Editing a minibinder against MraZ

The target is the transcriptional regulator MraZ from Bacteroidota.

Target sequence: MTSLIGNIEAKVDAKGRAFVPAQFRRQLQDETKFILRKGLFHDCLVLYTEQAWNDIITVLRNNLSRWNRREEQIFRQFVAEADRIELEENGRMLIPKRYIDALQIDKDIRFVGADTVIEIWPINKVENTFIDADNFALEIENLMNIGKSTKD

Starting binder sequence: SEDEELFSSLVRRAENYIRRLDDMLDHAELLSPDEVAQTKRLKRKAIVVHGQFRRALARAIAAQ

Structure prediction before any mutation:
Amino acid sequence: MTSLIGNIEAKVDAKGRAFVPAQFRRQLQDETKFILRKGLFHDCLVLYTEQAWNDIITVLRNNLSRWNRREEQIFRQFVAEADRIELEENGRMLIPKRYIDALQIDKDIRFVGADTVIEIWPINKVENTFIDADNFALEIENLMNIGKSTKD
Amino acid sequence: SEDEELFSSLVRRAENYIRRLDDMLDHAELLSPDEVAQTKRLKRKAIVVHGQFRRALARAIAAQ
Repeated sequence: MTSLIGNIEAKVDAKGRAFVPAQFRRQLQDETKFILRKGLFHDCLVLYTEQAWNDIITVLRNNLSRWNRREEQIFRQFVAEADRIELEENGRMLIPKRYIDALQIDKDIRFVGADTVIEIWPINKVENTFIDADNFALEIENLMNIGKSTKD
Repeated sequence: SEDEELFSSLVRRAENYIRRLDDMLDHAELLSPDEVAQTKRLKRKAIVVHGQFRRALARAIAAQ
């Protein structure tokens, strides 16, 4: 089980094609079939392996109630907006035009390893990757405490 | 706002879910190796989802 690590700038051509960096392809052991989806609450794309996709679906099902209309709408939209993609042998992928338009992707993107997924950011919208040092330390501290205590 | 209340609830729910996964890992002798591996993967994803809910909450607060 290998965590995806890396932060690599790349180019997107006029047709929406980009190369997944070789570093990530090696970490994924040359898997070619993925699920691509816009991030749920932020302006990036997320590239999932099949297992990572099944894991996120499981988490969402345990956290979004079918009995709340807004929560079920969030889940339905999450699933409905995903696309299956396949990398070419050389690592090239096609980013569907709807994502290019929605994120206003021009020519510069950044591939960011995020543990079990790869995030794809337009270079001008890399907000979640570059939290300032004070906020980053606080966020890590909060995450480390989630399973250990209840706070009110 | 309604968005603020929704995402505040989802943040707490994600925290409770993570606690349940940690409770399972604390009793890993009751789990198969595959179940332990899956629970660890789910916890990693739950932490990411929790972060996303917190960001949505922050955006809802800022929109007020």

All structures and binding outcomes described here are computed predictions rather than measurements.

1. The starting binder is our template, the design to be edited and compared against, and the first candidate carries Phe7→Leu/Arg59→Lys. Phe7 rests against target Phe41, while Arg59 hydrogen-bonds to that residue's backbone. The pair is predicted to be deleterious. Leu7 finds no lasting partner, Lys59 only grazes Phe41, and binder Gln52 loses its hydrogen bond to target His42. The shorter side chains probably loosen the hold around Phe41, though we cannot apportion the blame.

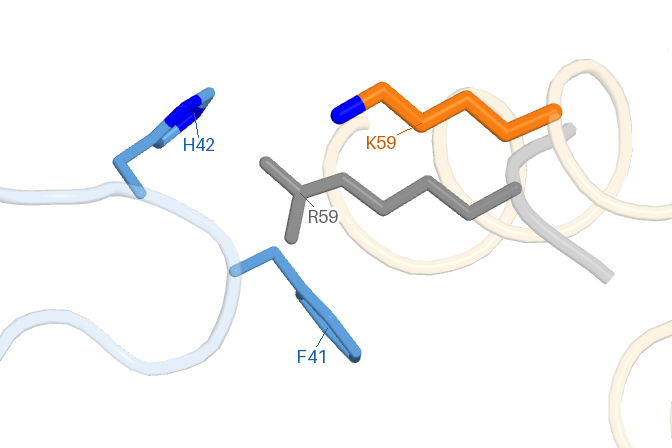
Arg59→Lys beside target Phe41 and His42, with the old side chain gray, the new one orange and target residues blue. In every panel, a dashed line is a polar contact in that particular model; some don't hold up in repeat predictions, and the text doesn't count them.

2. Gln52→Glu puts a charge on the side chain that hydrogen-bonds to target His42. This is predicted to be neutral, so the template stays. Glu52 lies against target Phe41 instead, while the binder loses Arg59's hydrogen bond and some packing on target Leu143 and Ile146. Either the new contact compensates or the lost ones contribute little.

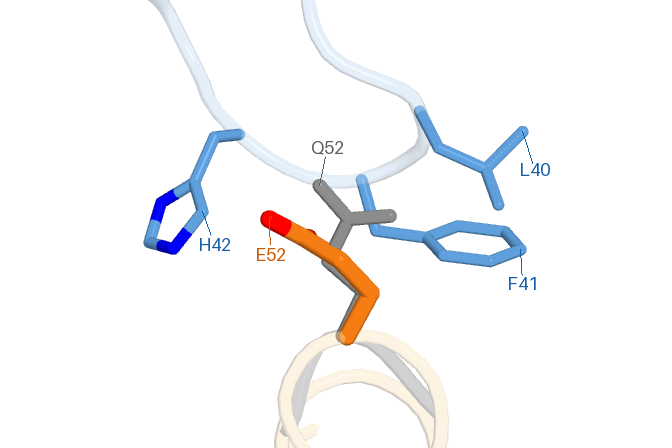
Gln52→Glu with target Leu40, Phe41 and His42.

3. Ala46→Met/Arg55→Tyr alters two sites in the binder's second helix, where Ala46 sits against target Val59 and Arg55 has no consistent partner. Together the edits are predicted to be strongly deleterious. The binder can no longer be placed reliably on the target, so there are no new contacts to read. Methionine may be too large for the space beside Val59, but the tyrosine could also be responsible.

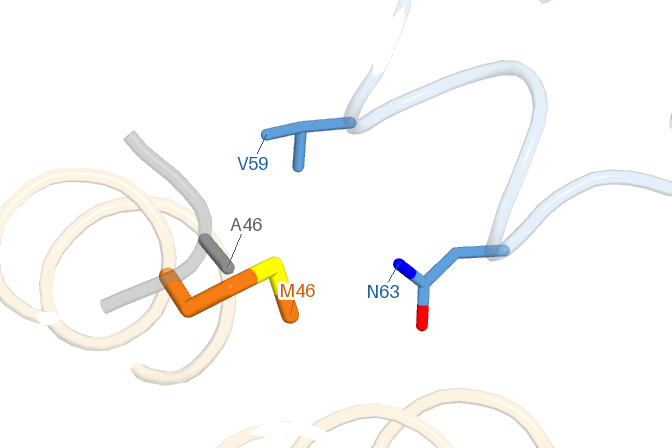
Ala46→Met with target Val59 and Asn63.

4. In the first helix, Tyr17→Gly removes a ring that lies across target Val59, Asn62 and Asn63. The edit is predicted to be strongly deleterious, and the modelled complex is too uncertain to interpret. Glycine offers no side chain to cover that surface and also tends to destabilize helices, so the cost plausibly comes from both packing and folding.

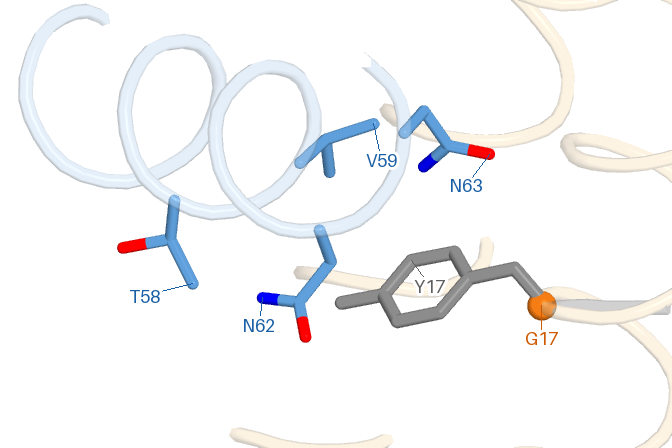
Tyr17→Gly overlaid on the template's pose, with target Thr58, Val59, Asn62 and Asn63.

5. Next is Gln38→Arg/Lys45→Ala. Gln38 makes no persistent contact, whereas Lys45 runs along target Ala52, Asp55 and Ile56 and hydrogen-bonds to Thr116. The combination is predicted to be beneficial, and this candidate becomes the template. Arg38 only brushes target Thr58, and Ala45 still meets Asp55 and Ile56. Binder Phe7, Arg44 and Val48 gain packing against target Ile74, Thr116 and Ile56, respectively. Removing the long lysine may let the helices settle more snugly, although neither edit is tested alone.

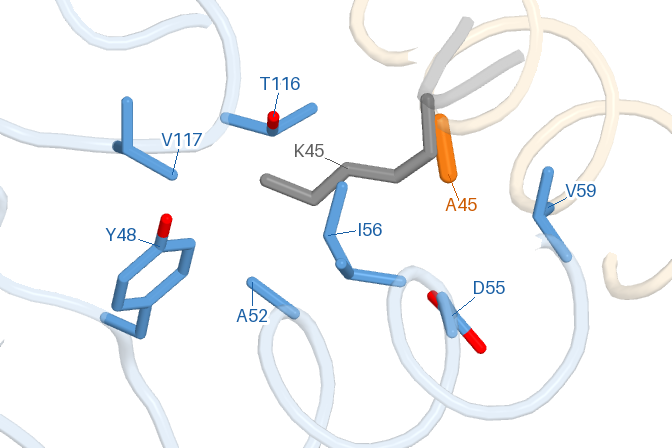
Lys45→Ala among target residues including Ala52, Asp55, Ile56 and Thr116.

6. Arg55→Glu reverses the charge of a binder residue that, in the new template, leans on target His42. The reversal is predicted to be beneficial and is carried forward. Glu55 rests against target Phe41 and forms no salt bridge with the target. Its shorter side chain may fit better beside the ring, or it may steady its own helix by pairing with Arg59 one turn away; the contacts do not settle this.

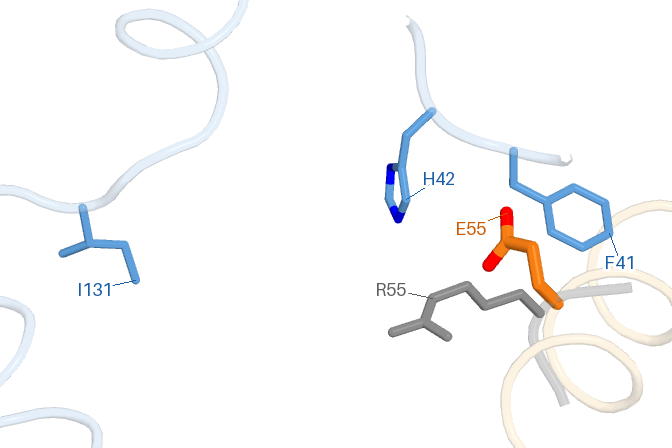
Arg55→Glu with target Phe41, His42 and Ile131.

7. Tyr17→Gln/Arg41→Asn puts an amide in each helix. Tyr17 covers target Val59, Asn62 and Asn63, while Arg41 touches target Gln51 and forms a salt bridge with Asp55. These edits are predicted to be deleterious and are dropped. Gln17 keeps Val59 and hydrogen-bonds to Asn63, but Asn41 scarcely reaches Asp55. The bridge from binder Arg44 to target Asp115 also goes, as does binder Leu10's contact with target Glu71. Reduced ring packing and lost charge pairing are both plausible causes.

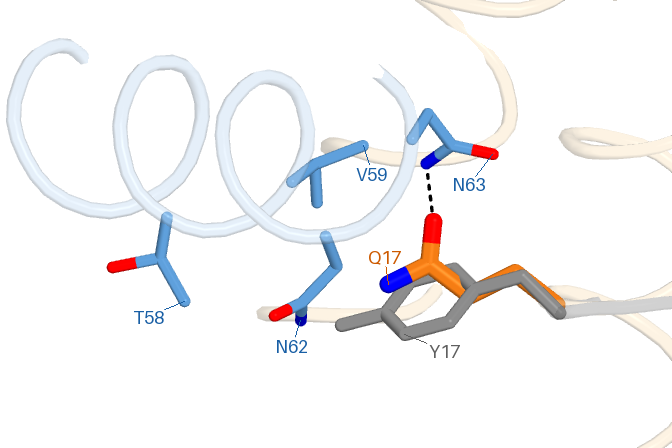
Tyr17→Gln beside target Thr58, Val59, Asn62 and Asn63.

8. Arg44→Met replaces a side chain that forms a salt bridge with target Asp115 and lies against Thr116. The swap is predicted to be deleterious, so arginine stays. Met44 makes only glancing contact with Asp115. Since methionine keeps much of arginine's length without its charge, the missing salt bridge is the likely reason.

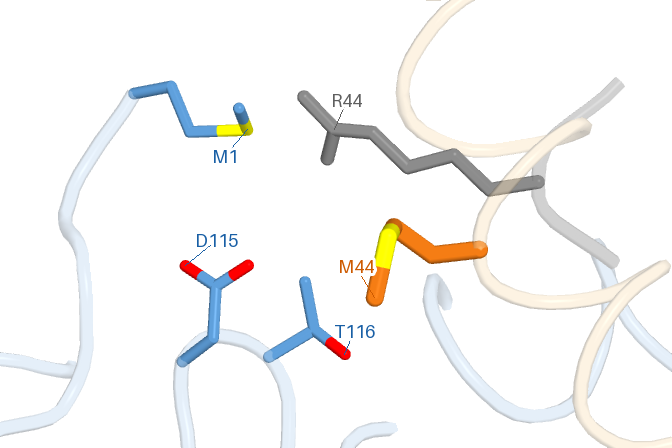
Arg44→Met with target Met1, Asp115 and Thr116.

9. Near the binder's N-terminus, Leu6→Met changes a residue nestled against target Arg70 and Glu71. The effect is predicted to be neutral, leaving the template as it is. Met6 keeps Arg70 and trades Glu71 for target Ile74, which looks like an even exchange between similarly sized hydrophobic side chains.

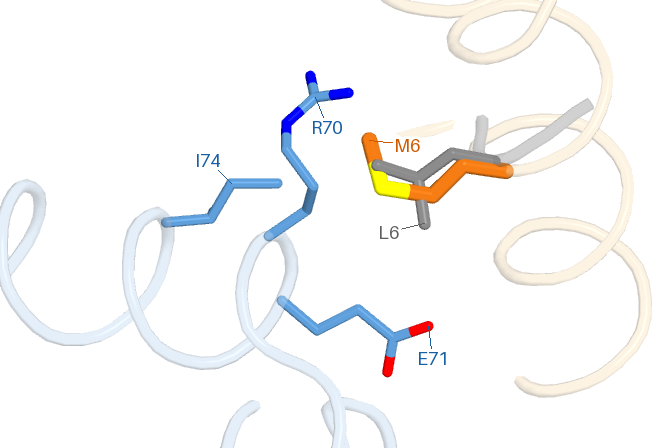
Leu6→Met beside target Arg70, Glu71 and Ile74.

10. Gln52→Trp introduces an indole where the template's glutamine now touches target Leu40 and Phe41. This edit is predicted to be beneficial and joins the template. Trp52 retains both contacts and extends to target Ile56 and Phe78. All of these partners are hydrophobic, so a broad aromatic ring probably buries them better than a polar amide can. That apparently outweighs the packing lost between binder Leu10 and target Glu71, and between binder Arg44 and target Thr116.

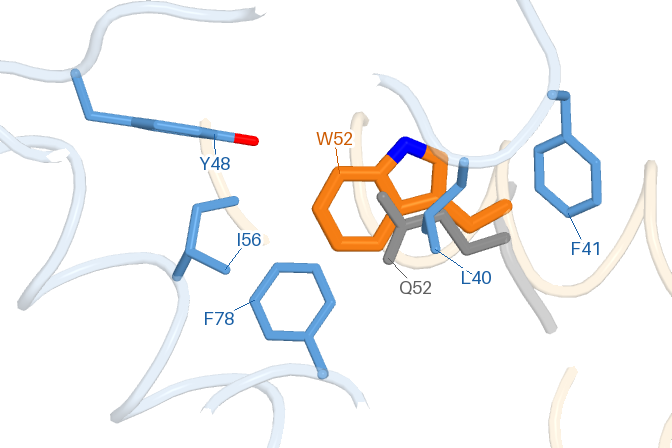
Gln52→Trp with target Leu40, Phe41, Tyr48, Ile56 and Phe78.

11. Asp34→Ala removes a charge early in the second helix, at a site with no stable target contact. It is predicted to be neutral and is not kept. Ala34 does not engage the target either, which presumably explains the indifference. Binder Leu10 regains target Glu71 without evident advantage.

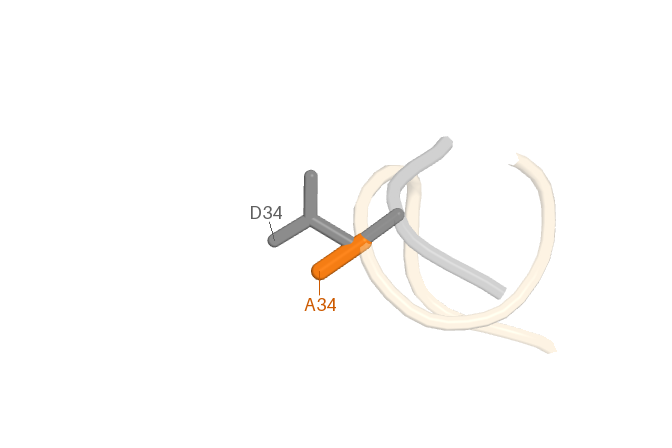
Asp34→Ala, with no target residue close enough to draw.

12. In Ala46→Pro/Glu55→Gln, the outgoing alanine touches target Val59 and the glutamate touches target Phe41. The result is predicted to be strongly deleterious. Both new residues keep those partners, and binder Tyr17 and Arg44 even gain contacts. Earlier in the second helix, however, Arg41 loses target Gln51 and its salt bridge to target Asp55, and binder Leu42 also leaves Asp55. Proline cannot donate a helical backbone hydrogen bond, so distortion of the preceding turn is a reasonable suspicion, though the glutamine may contribute.

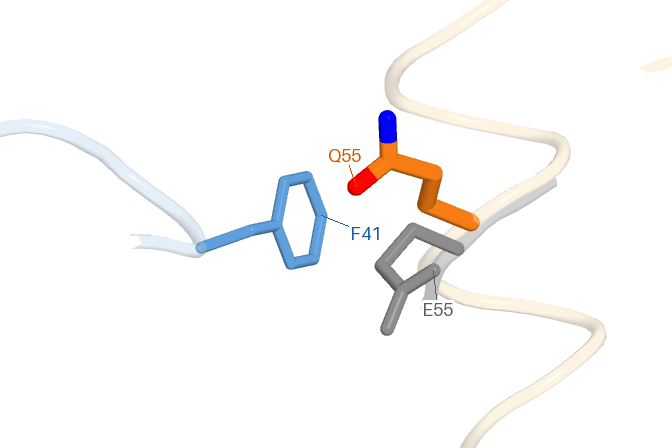
Glu55→Gln beside target Phe41.

13. Arg19→Tyr edits a first-helix residue that only skims target Thr150. The change is predicted to be neutral, and the template keeps its arginine. Tyr19 has no regular partner, although binder Leu10 again picks up target Glu71. There seems to be little to lose at this peripheral site, and little for a ring to bury.

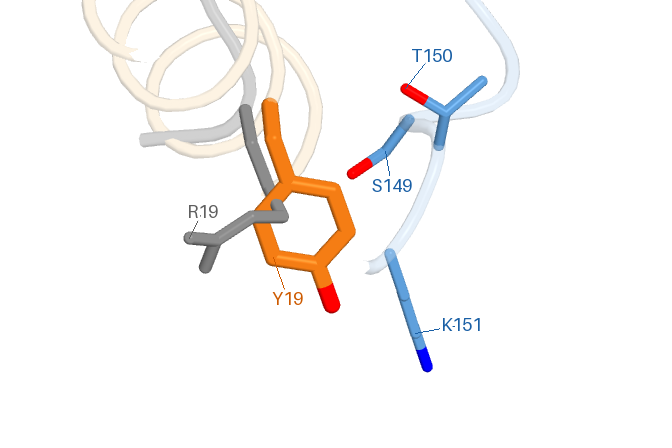
Arg19→Tyr with target Ser149, Thr150 and Lys151.

14. Toward the binder's C-terminus, Ala60→Val enlarges a residue that makes no sustained contact with the target. The added bulk is predicted to be neutral and is not adopted. Val60 likewise finds no partner, so it probably adds no useful interface. Binder Leu10 once more meets target Glu71, a contact that appears to come and go with little consequence.

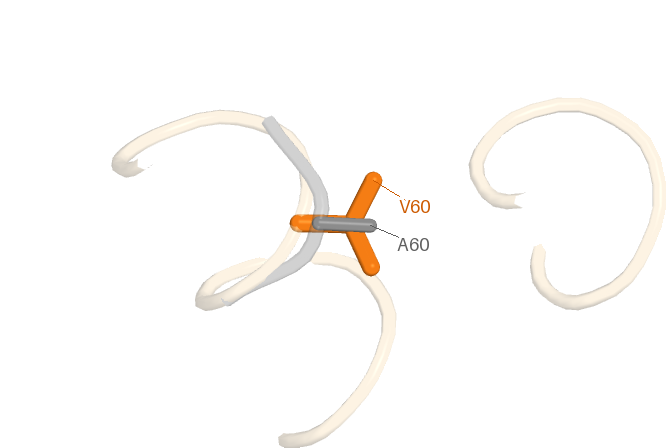
Ala60→Val, with no target residue within drawing range.

15. Trp52→Tyr puts a different aromatic where the indole spans target Leu40, Phe41, Ile56 and Phe78. The substitution is predicted to be deleterious, so tryptophan remains. Tyr52 hydrogen-bonds to target Tyr48 and keeps the other partners except Ile56, which also loses contact with binder Val48. Binder Tyr17 and Arg44 gain contacts with target Asn62 and Thr116, respectively. Covering Ile56 appears to be worth more than these additions.

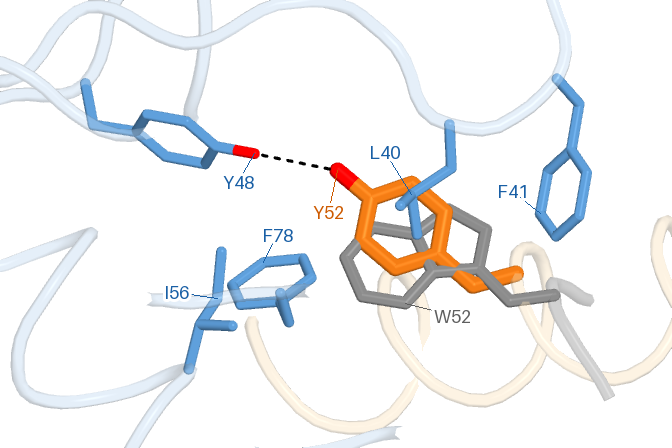
Trp52→Tyr among target Leu40, Phe41, Tyr48, Ile56 and Phe78.

16. Ile18→Leu/Asp34→Ala combines edits at two positions that have no enduring target contacts in this template. The pairing is predicted to be neutral, and neither edit is retained. Leu18 and Ala34 remain just as unengaged, suggesting that modest changes away from the contact surface matter little.

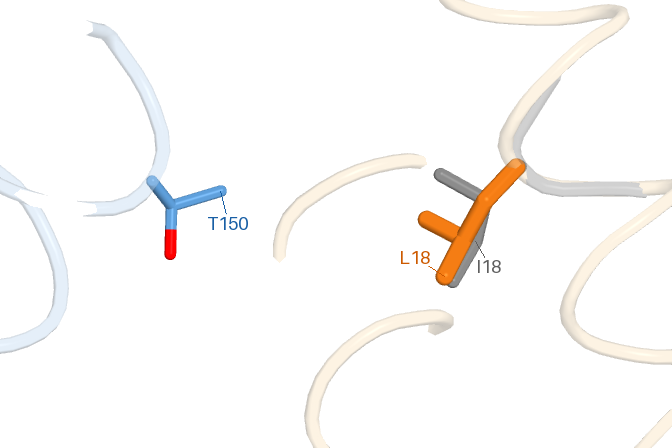
Ile18→Leu with target Thr150.

17. Phe7→Leu/Trp52→Phe changes an aromatic in each helix. Phe7 now rests on target Ile74, and Trp52 on target Leu40, Phe41, Ile56 and Phe78. Jointly the edits are predicted to be deleterious, and the template stands. Leu7 hardly reaches Ile74, while Phe52 picks up Ile74 but gives up Ile56. New contacts from binder Tyr17 to target Asn62 and from binder Phe53 to target Leu64 evidently do not compensate. The loss of Ile56 echoes the tyrosine candidate, but Leu7 has also appeared in an unfavorable pair before, so either edit could be at fault.

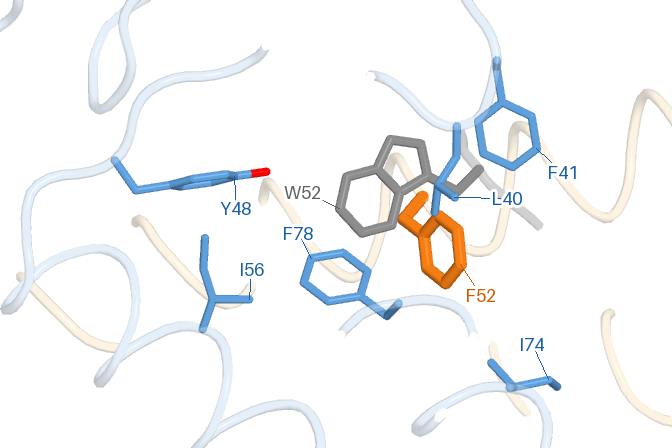
Trp52→Phe with target Leu40, Phe41, Tyr48, Ile56, Ile74 and Phe78.

18. Val49→Ala trims a second-helix side chain seated against target Val59 and Leu60. Trimming it is predicted to be neutral, and valine stays in the template. Ala49 has only faint contact with target Ile56, Val59 and Leu60. One might expect a penalty for thinning hydrophobic packing here, and the contacts do not explain its absence.

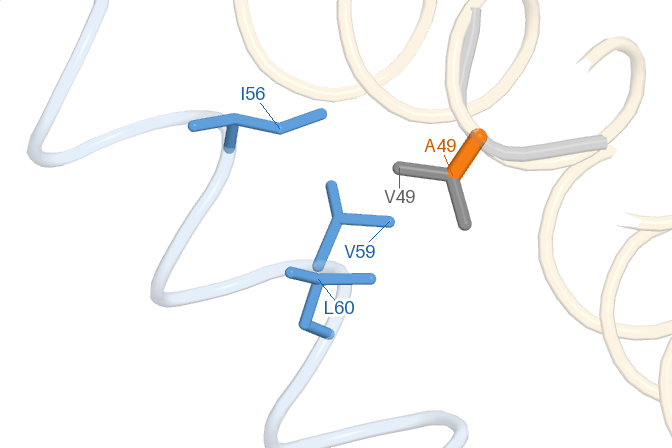
Val49→Ala beside target Ile56, Val59 and Leu60.

The best design overall is candidate 10, which carries Gln38→Arg/Lys45→Ala/Gln52→Trp/Arg55→Glu. Relative to the starting binder, these edits together are predicted to be strongly beneficial, and the interface is modelled with confidence.

Final binder sequence: SEDEELFSSLVRRAENYIRRLDDMLDHAELLSPDEVARTKRLKRAAIVVHGWFREALARAIAAQ

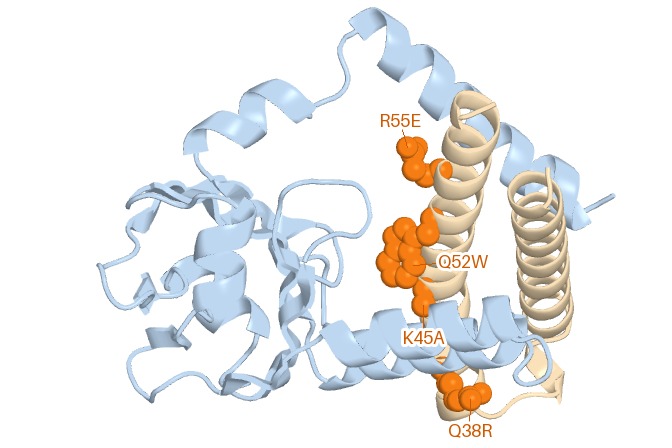
The whole final complex, with the target pale blue, the binder pale orange and side chains that differ from the start as orange spheres.

Against MraZ, the predictions favor a binder that covers a hydrophobic surface and places polar residues around it. At binder position 52 they prefer tryptophan, the only residue tried there that spans target Leu40, Phe41, Ile56 and Phe78. Nearby, glutamate is favored over arginine at position 55, where it joins binder Arg59 against target Phe41. Alanine at binder position 45, facing target Asp55 and Ile56, is favored together with Arg38, though their contributions are not separated.

On the binder's first helix, the predictions favor keeping Tyr17 across target Val59, Asn62 and Asn63 and, less certainly, Phe7 against target Ile74. They also favor arginines facing the target's acidic residues. Binder Arg41 pairs with target Asp55, although the evidence for it comes from combined edits. Binder Arg44 is preferred to methionine near target Asp115, even though that salt bridge is not a firm feature of the final model. Binder Asp3, Leu10, Arg13, Ala14, Leu42, Val48 and Phe53 also line the interface, but their alternatives are untested.

The predictions argue against glycine at binder position 17 and smaller rings in place of Trp52. They probably also disfavor bulk or proline at position 46, opposite target Val59, though each appears only alongside a second edit. The substitutions tried at binder positions 6, 18, 19, 34, 49 and 60 make little difference to predicted binding.